The target was a putative ATP-dependent zinc protease domain-containing protein from Pseudomonadota.

Target sequence: MLVVGWQERVDLPLLGLTNLKAKIDTGARTSALHATEIVTFERDGMPWVHFHTRFDDDARDTDVECPILERRDVKNTSGIPETRIVIRTKLRIASRLWRIDLSLTERSEMKFRMIVGRTALRRHSILVNPSKRNLTTPTSAGAPDRKRTAT

Starting nanobody, numbered sequentially along the chain: QVQLVESGGGLVQAGGSLRLSCAASGATSGLHMMTWFRQAPGKEREFVAAVQWDGSGTTYLPSVKGRFTISRDNAKNTVYLQMSSLKPEDTAVYYCGGLRRTPDQAFVLKRYWGQGTQVTVSS

None of these binders was made or assayed, so every structure and binding effect described is a prediction.

The first variant, bearing Leu99Phe in CDR3, was predicted to engage the target more tightly than the starting nanobody. Leucine had rested against the target's His50 and Asp63, both on strands, and phenylalanine kept these partners. Its broader, flat ring probably covered the same patch more fully. Although binder Met33 lost contact with target Val39, the variant became the baseline.

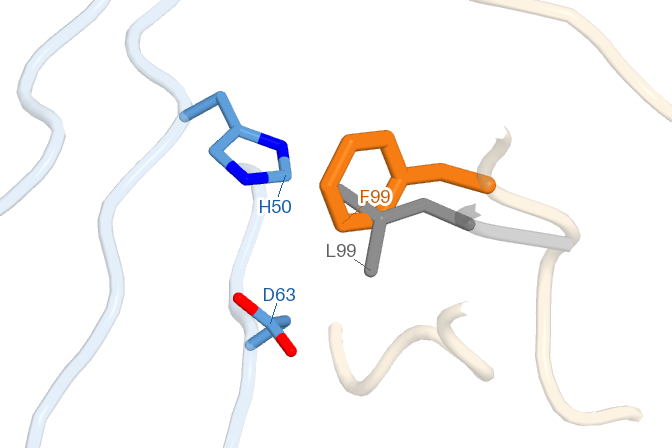
Leu99Phe beside target His50 and Asp63, with the old side chain in gray, the new one in orange and target residues in blue. In every panel, a dashed line is a polar contact in that particular model; the text goes by what most predictions agree on, which may be fewer bonds.

Taken together, Phe107Trp and Leu109Arg in CDR3 were a predicted improvement. Tryptophan preserved phenylalanine's backbone hydrogen bond to target Glu65 and its packing against Leu14, Glu65, Cys66 and Pro67, while exchanging Trp48 for Leu15. Arginine kept leucine's backbone bond to target Asp63 and formed a salt bridge with Glu65, as binder Arg101 lost its own. It also came near the target's like-charged Arg43. Either swap could have supplied the gain, and both were carried forward.

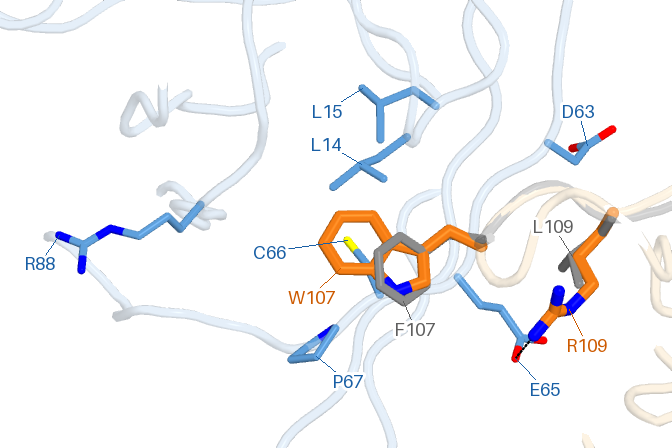
Phe107Trp and Leu109Arg with target Leu14, Leu15, Asp63, Glu65, Cys66 and Pro67.

Under Arg111Tyr, also in CDR3, predicted affinity fell sharply. Arginine had formed salt bridges with the target's Glu37 and Asp63 and lain against His52. With tyrosine, the complex could not be modelled reliably. A neutral ring cannot balance neighboring carboxylates, which suggested that positive charge mattered here.

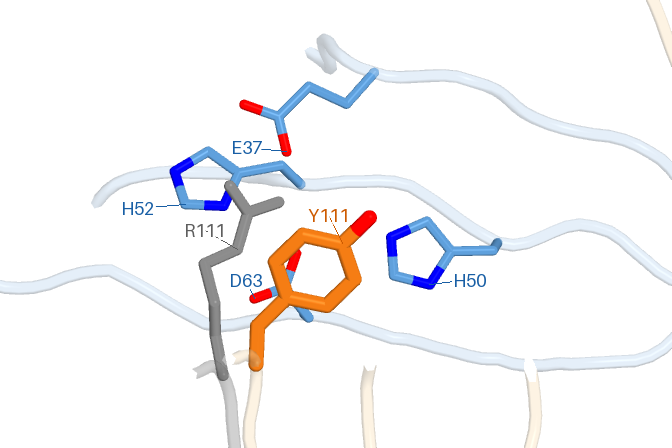
Arg111Tyr with target Glu37, His50, His52 and Asp63.

Introducing His32Tyr into CDR1 decreased computed affinity. Histidine had both touched target Glu65 and hydrogen-bonded to it. Tyrosine still touched that residue, but bonded to target His50 instead. The longer side chain may have been a poorer fit beside the glutamate, and the baseline kept histidine.

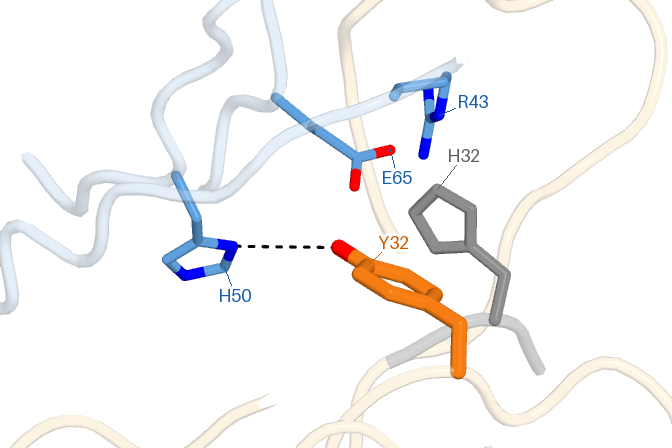
His32Tyr with target Arg43, His50 and Glu65.

The binder bearing Arg111Phe was expected to hold the target far less tightly than the baseline. Phenylalanine offered no charge to replace arginine's salt bridges to target Glu37 and Asp63, and no dependable binding arrangement emerged. With or without a hydroxyl, an aromatic ring appeared ill suited to this acidic site.

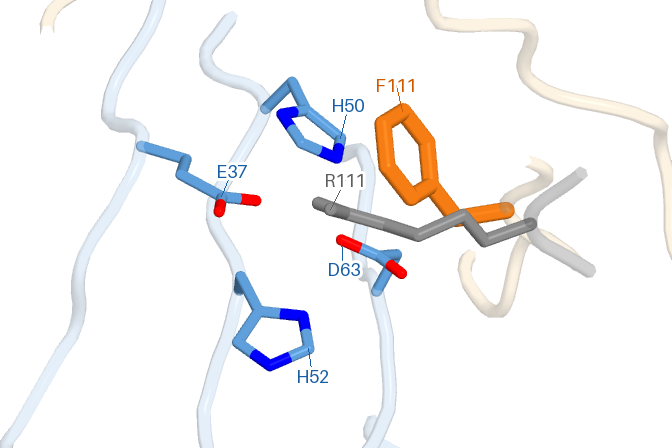
Arg111Phe with target Glu37, His50, His52 and Asp63.

The CDR3 pair Trp107Asn and Val108Ile amounted to a large predicted setback. Asparagine hydrogen-bonded to the backbone of target Glu65, but gave up all of tryptophan's packing, including that against Leu14, Leu15, Cys66 and Pro67. Isoleucine retained valine's contact with target Leu15 and reached Gly16. Uncovering a largely nonpolar patch was the likelier cause, though the swaps were not tried separately.

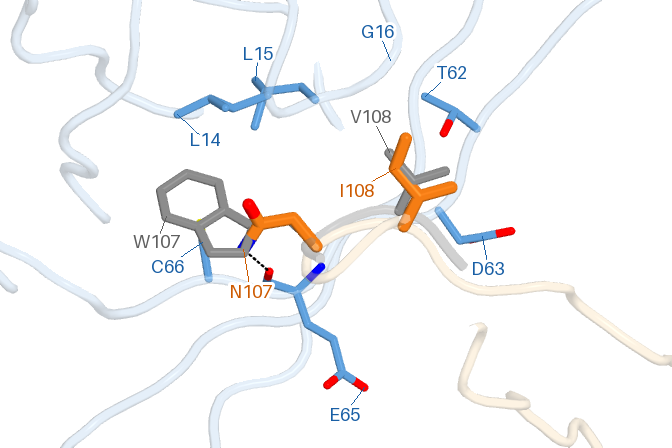
Trp107Asn and Val108Ile with target Leu14, Leu15, Gly16, Glu65 and Cys66.

With His32Asp, Gln105Trp, Val108Leu and Arg109Asp combined, modelled affinity dropped steeply. Binder His32 and Arg109 had both engaged target Glu65, Val108 had met Leu15, and Gln105 had only grazed Pro13 and Gly16. The variant could not be placed on the target with confidence. Aspartates facing Glu65 would be expected to repel it, but the added bulk at 105 and 108 might also have contributed.

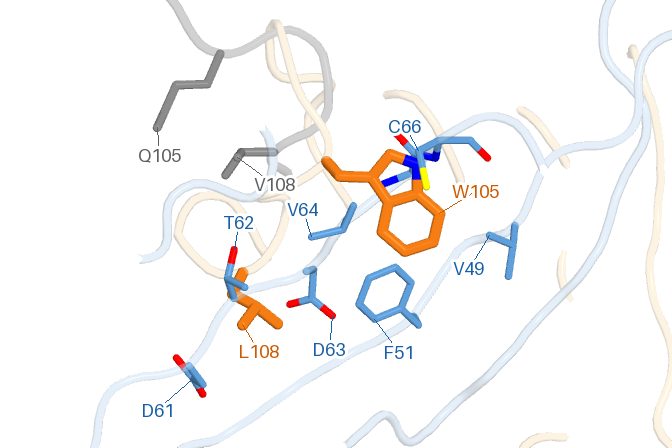
Val108Leu and Gln105Trp, with the variant superimposed on the baseline's pose, near the target segment from Asp61 to Cys66.

Introducing Ser56Tyr in CDR2 along with Arg109His greatly reduced predicted affinity. Serine had made no lasting contact, and tyrosine merely brushed target Glu42. Histidine kept the backbone bond to target Asp63 and still touched Glu65, but lost the salt bridge and the packing against Asp63. Binder Arg101 also moved back near the target's Arg43. A shorter, mostly neutral residue at 109 plausibly suited the acidic strand less well, although an effect of the tyrosine could not be excluded.

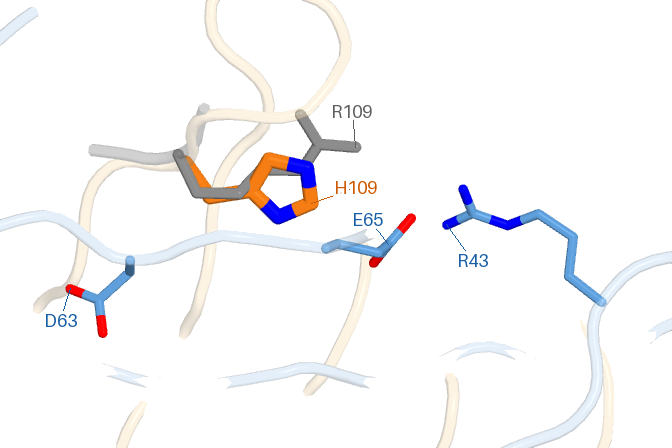
Arg109His with target Arg43, Asp63 and Glu65.

A binder carrying Trp53Lys and Gly57Asn in CDR2 was computed to bind more tightly than the baseline. Neither residue at 53 made steady contact, nor had glycine at 57. Asparagine, however, settled against target Phe41 and hydrogen-bonded to the backbone of Glu42, the kind of partner a small amide suits. Elsewhere, binder Met33 regained target Val39, while binder His32 let go of Glu65. The asparagine offered the more visible explanation, but the swaps were assessed, and carried forward, as a pair.

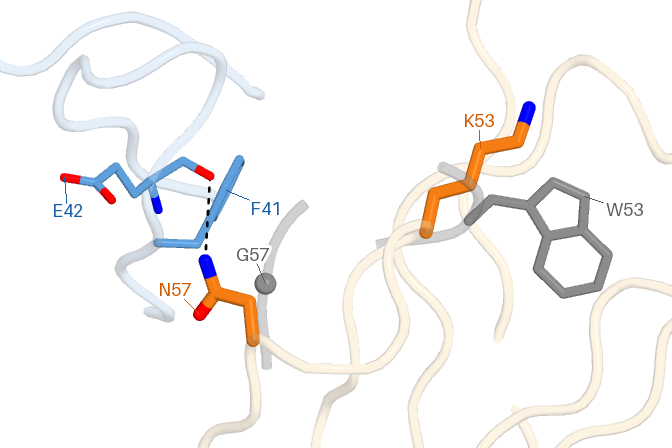
Gly57Asn and Trp53Lys with target Phe41 and Glu42.

The combination of Thr59Ala in CDR2 and Trp107Leu was a setback in the predictions. Threonine had packed against target Val39, which alanine scarcely reached. Leucine maintained the backbone bond to target Glu65 and the contact with Cys66, but no longer covered Leu14, Leu15 or Pro67. Both swaps removed nonpolar contact, and a new contact between framework Phe47 and target Glu37 apparently did not compensate.

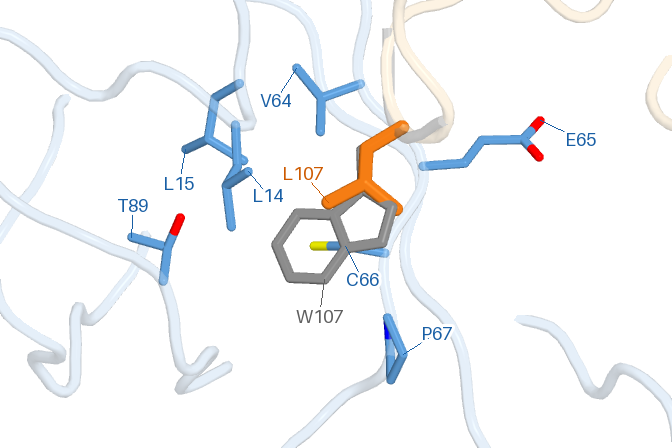
Trp107Leu with target Leu14, Leu15, Glu65, Cys66 and Pro67.

Under Asn57Gly, Phe99Leu, Trp107Phe and Arg109Leu, all returns to the starting residues, expected affinity went down. Gone were the bond from 57 to target Glu42, the contact from 107 to Leu15 and the salt bridge from 109 to Glu65, while Leu99 kept the same partners. Binder His32 gained hydrogen bonds to target Arg43 and Glu65. The result supported the reverted residues' replacements as a group, and since Lys53 was still present, that lysine alone could not sustain the baseline's predicted affinity.

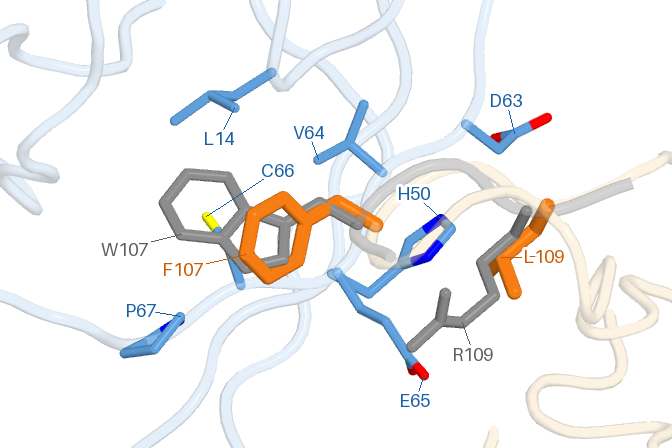
Trp107Phe and Arg109Leu with target Leu14, Asp63, Glu65, Cys66 and Pro67.

Introducing Ser29Phe in CDR1 with Phe99Tyr, Arg100Glu and Ala106Glu in CDR3 increased predicted affinity. Tyrosine lay against target His50 and Asp63 just as phenylalanine had, and positions 29, 100 and 106 had no persistent contact before or after. Binder Arg111 gained a salt bridge to target Asp61. The swaps may have adjusted the loop indirectly, but the contacts did not reveal which mattered. All four entered the baseline.

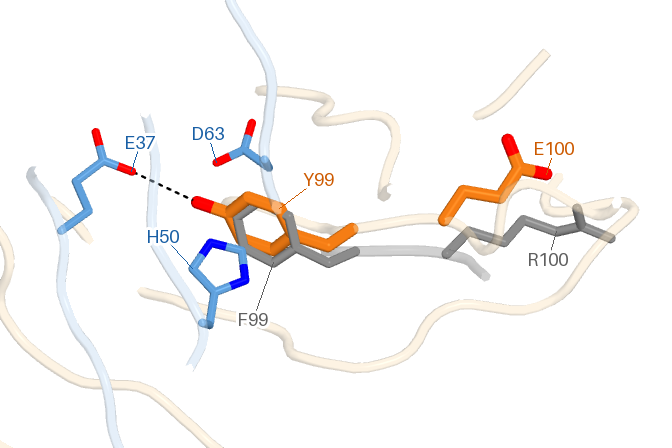
Phe99Tyr and Arg100Glu with target Glu37, His50 and Asp63.

The binder bearing Arg109Tyr and Arg111Met was predicted to engage the target much more weakly than the baseline. Arg109 had paired with target Glu65, and Arg111 with Glu37, Asp61 and Asp63, besides hydrogen-bonding to His52. Without them, the modelling found no trustworthy pose. Methionine is long and flexible like arginine, so the result again pointed toward charge, with the caveat that both positions changed at once.

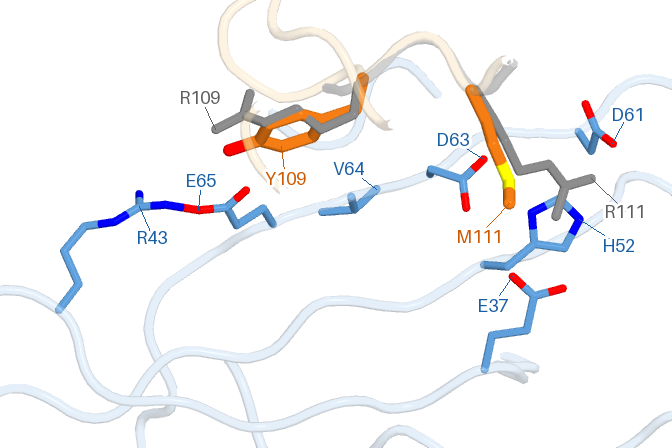
Arg109Tyr and Arg111Met, with the variant superimposed on the baseline's pose, near target Glu37, His52, Asp61, Asp63 and Glu65.

For Arg109Ser with Arg111Ala, the computed result was a major setback. Serine retained the backbone bond to target Asp63 and hydrogen-bonded to His50, while alanine hardly reached either residue. The salt bridges of both arginines disappeared and the nanobody shifted, gaining contacts around target Val39 and Phe41 but losing those made by binder Thr59 with Val39 and by Asn57 with Glu42. Small neutral residues thus seemed no better a substitute than large ones.

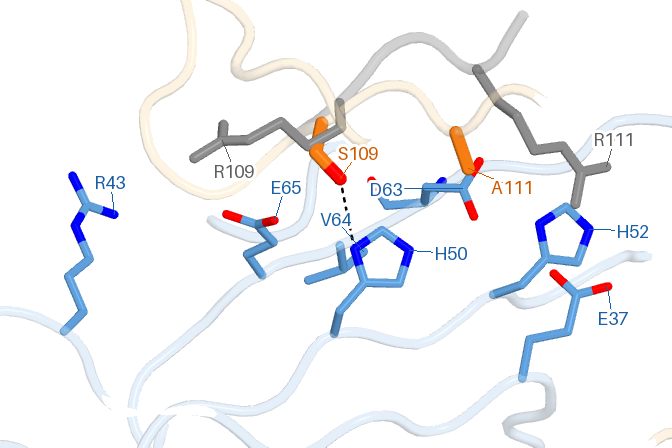
Arg109Ser and Arg111Ala with target Glu37, His50, His52, Asp63 and Glu65.

Under Tyr99Trp, predicted affinity declined markedly. Tryptophan still met target His50 but lost tyrosine's contact with Asp63, and binder Arg111 lost its salt bridge to Asp61. The fused rings were probably too bulky for this position and disturbed the neighboring charge pairs.

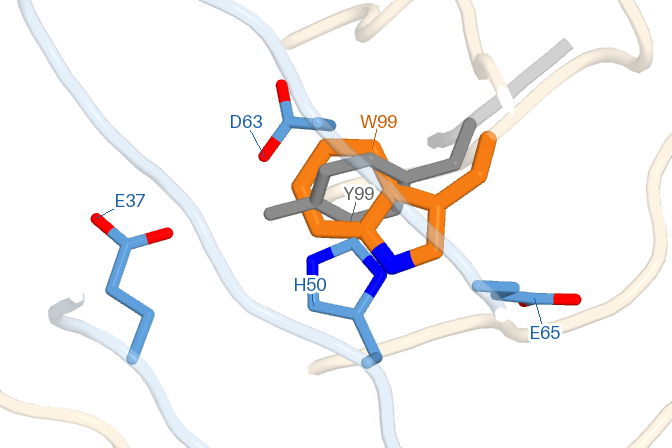
Tyr99Trp with target Glu37, His50, Asp63 and Glu65.

The best design overall was therefore the standing baseline, carrying Ser29Phe, Trp53Lys, Gly57Asn, Leu99Tyr, Arg100Glu, Ala106Glu, Phe107Trp and Leu109Arg. It was predicted to bind far better than the starting nanobody, with a confidently modelled interface.

Final sequence: QVQLVESGGGLVQAGGSLRLSCAASGATFGLHMMTWFRQAPGKEREFVAAVQKDGSNTTYLPSVKGRFTISRDNAKNTVYLQMSSLKPEDTAVYYCGGYERTPDQEWVRKRYWGQGTQVTVSS

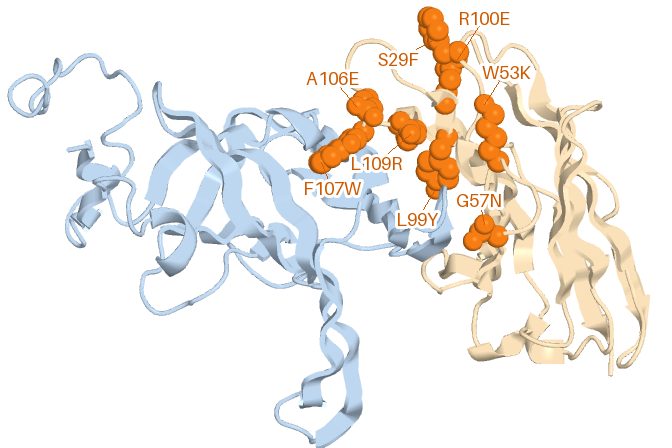
The whole final complex, with the target in pale blue, the binder in pale orange and side chains that differ from the start as orange spheres.

The predictions favored a binder whose CDR3 ran along the target's Asp63 to Glu65 strand, held by backbone hydrogen bonds from positions 107 and 109, with side chains matched to the surfaces on either hand. The clearest preference was for arginine at binder position 111, facing target Glu37, Asp61 and Asp63. Arginine at 109 complemented Glu65 despite the nearby Arg43, though it was never changed alone. Position 107 favored a large aromatic, particularly tryptophan, over the target's Leu14, Leu15, Cys66 and Pro67, with binder Val108 alongside. Position 99 favored a single ring, phenylalanine or tyrosine, against target His50 and Asp63.

Outside CDR3, the favored design kept His32 near target Glu65, used Met33 and Thr59 to cover Val39, and placed Asn57 by Phe41 and the backbone of Glu42. The models argued against losing the positive charge at 111, and against tryptophan at 99 or tyrosine at 32. Less directly, from combined swaps, they disfavored smaller residues at 107 and acidic side chains facing the target's Glu65.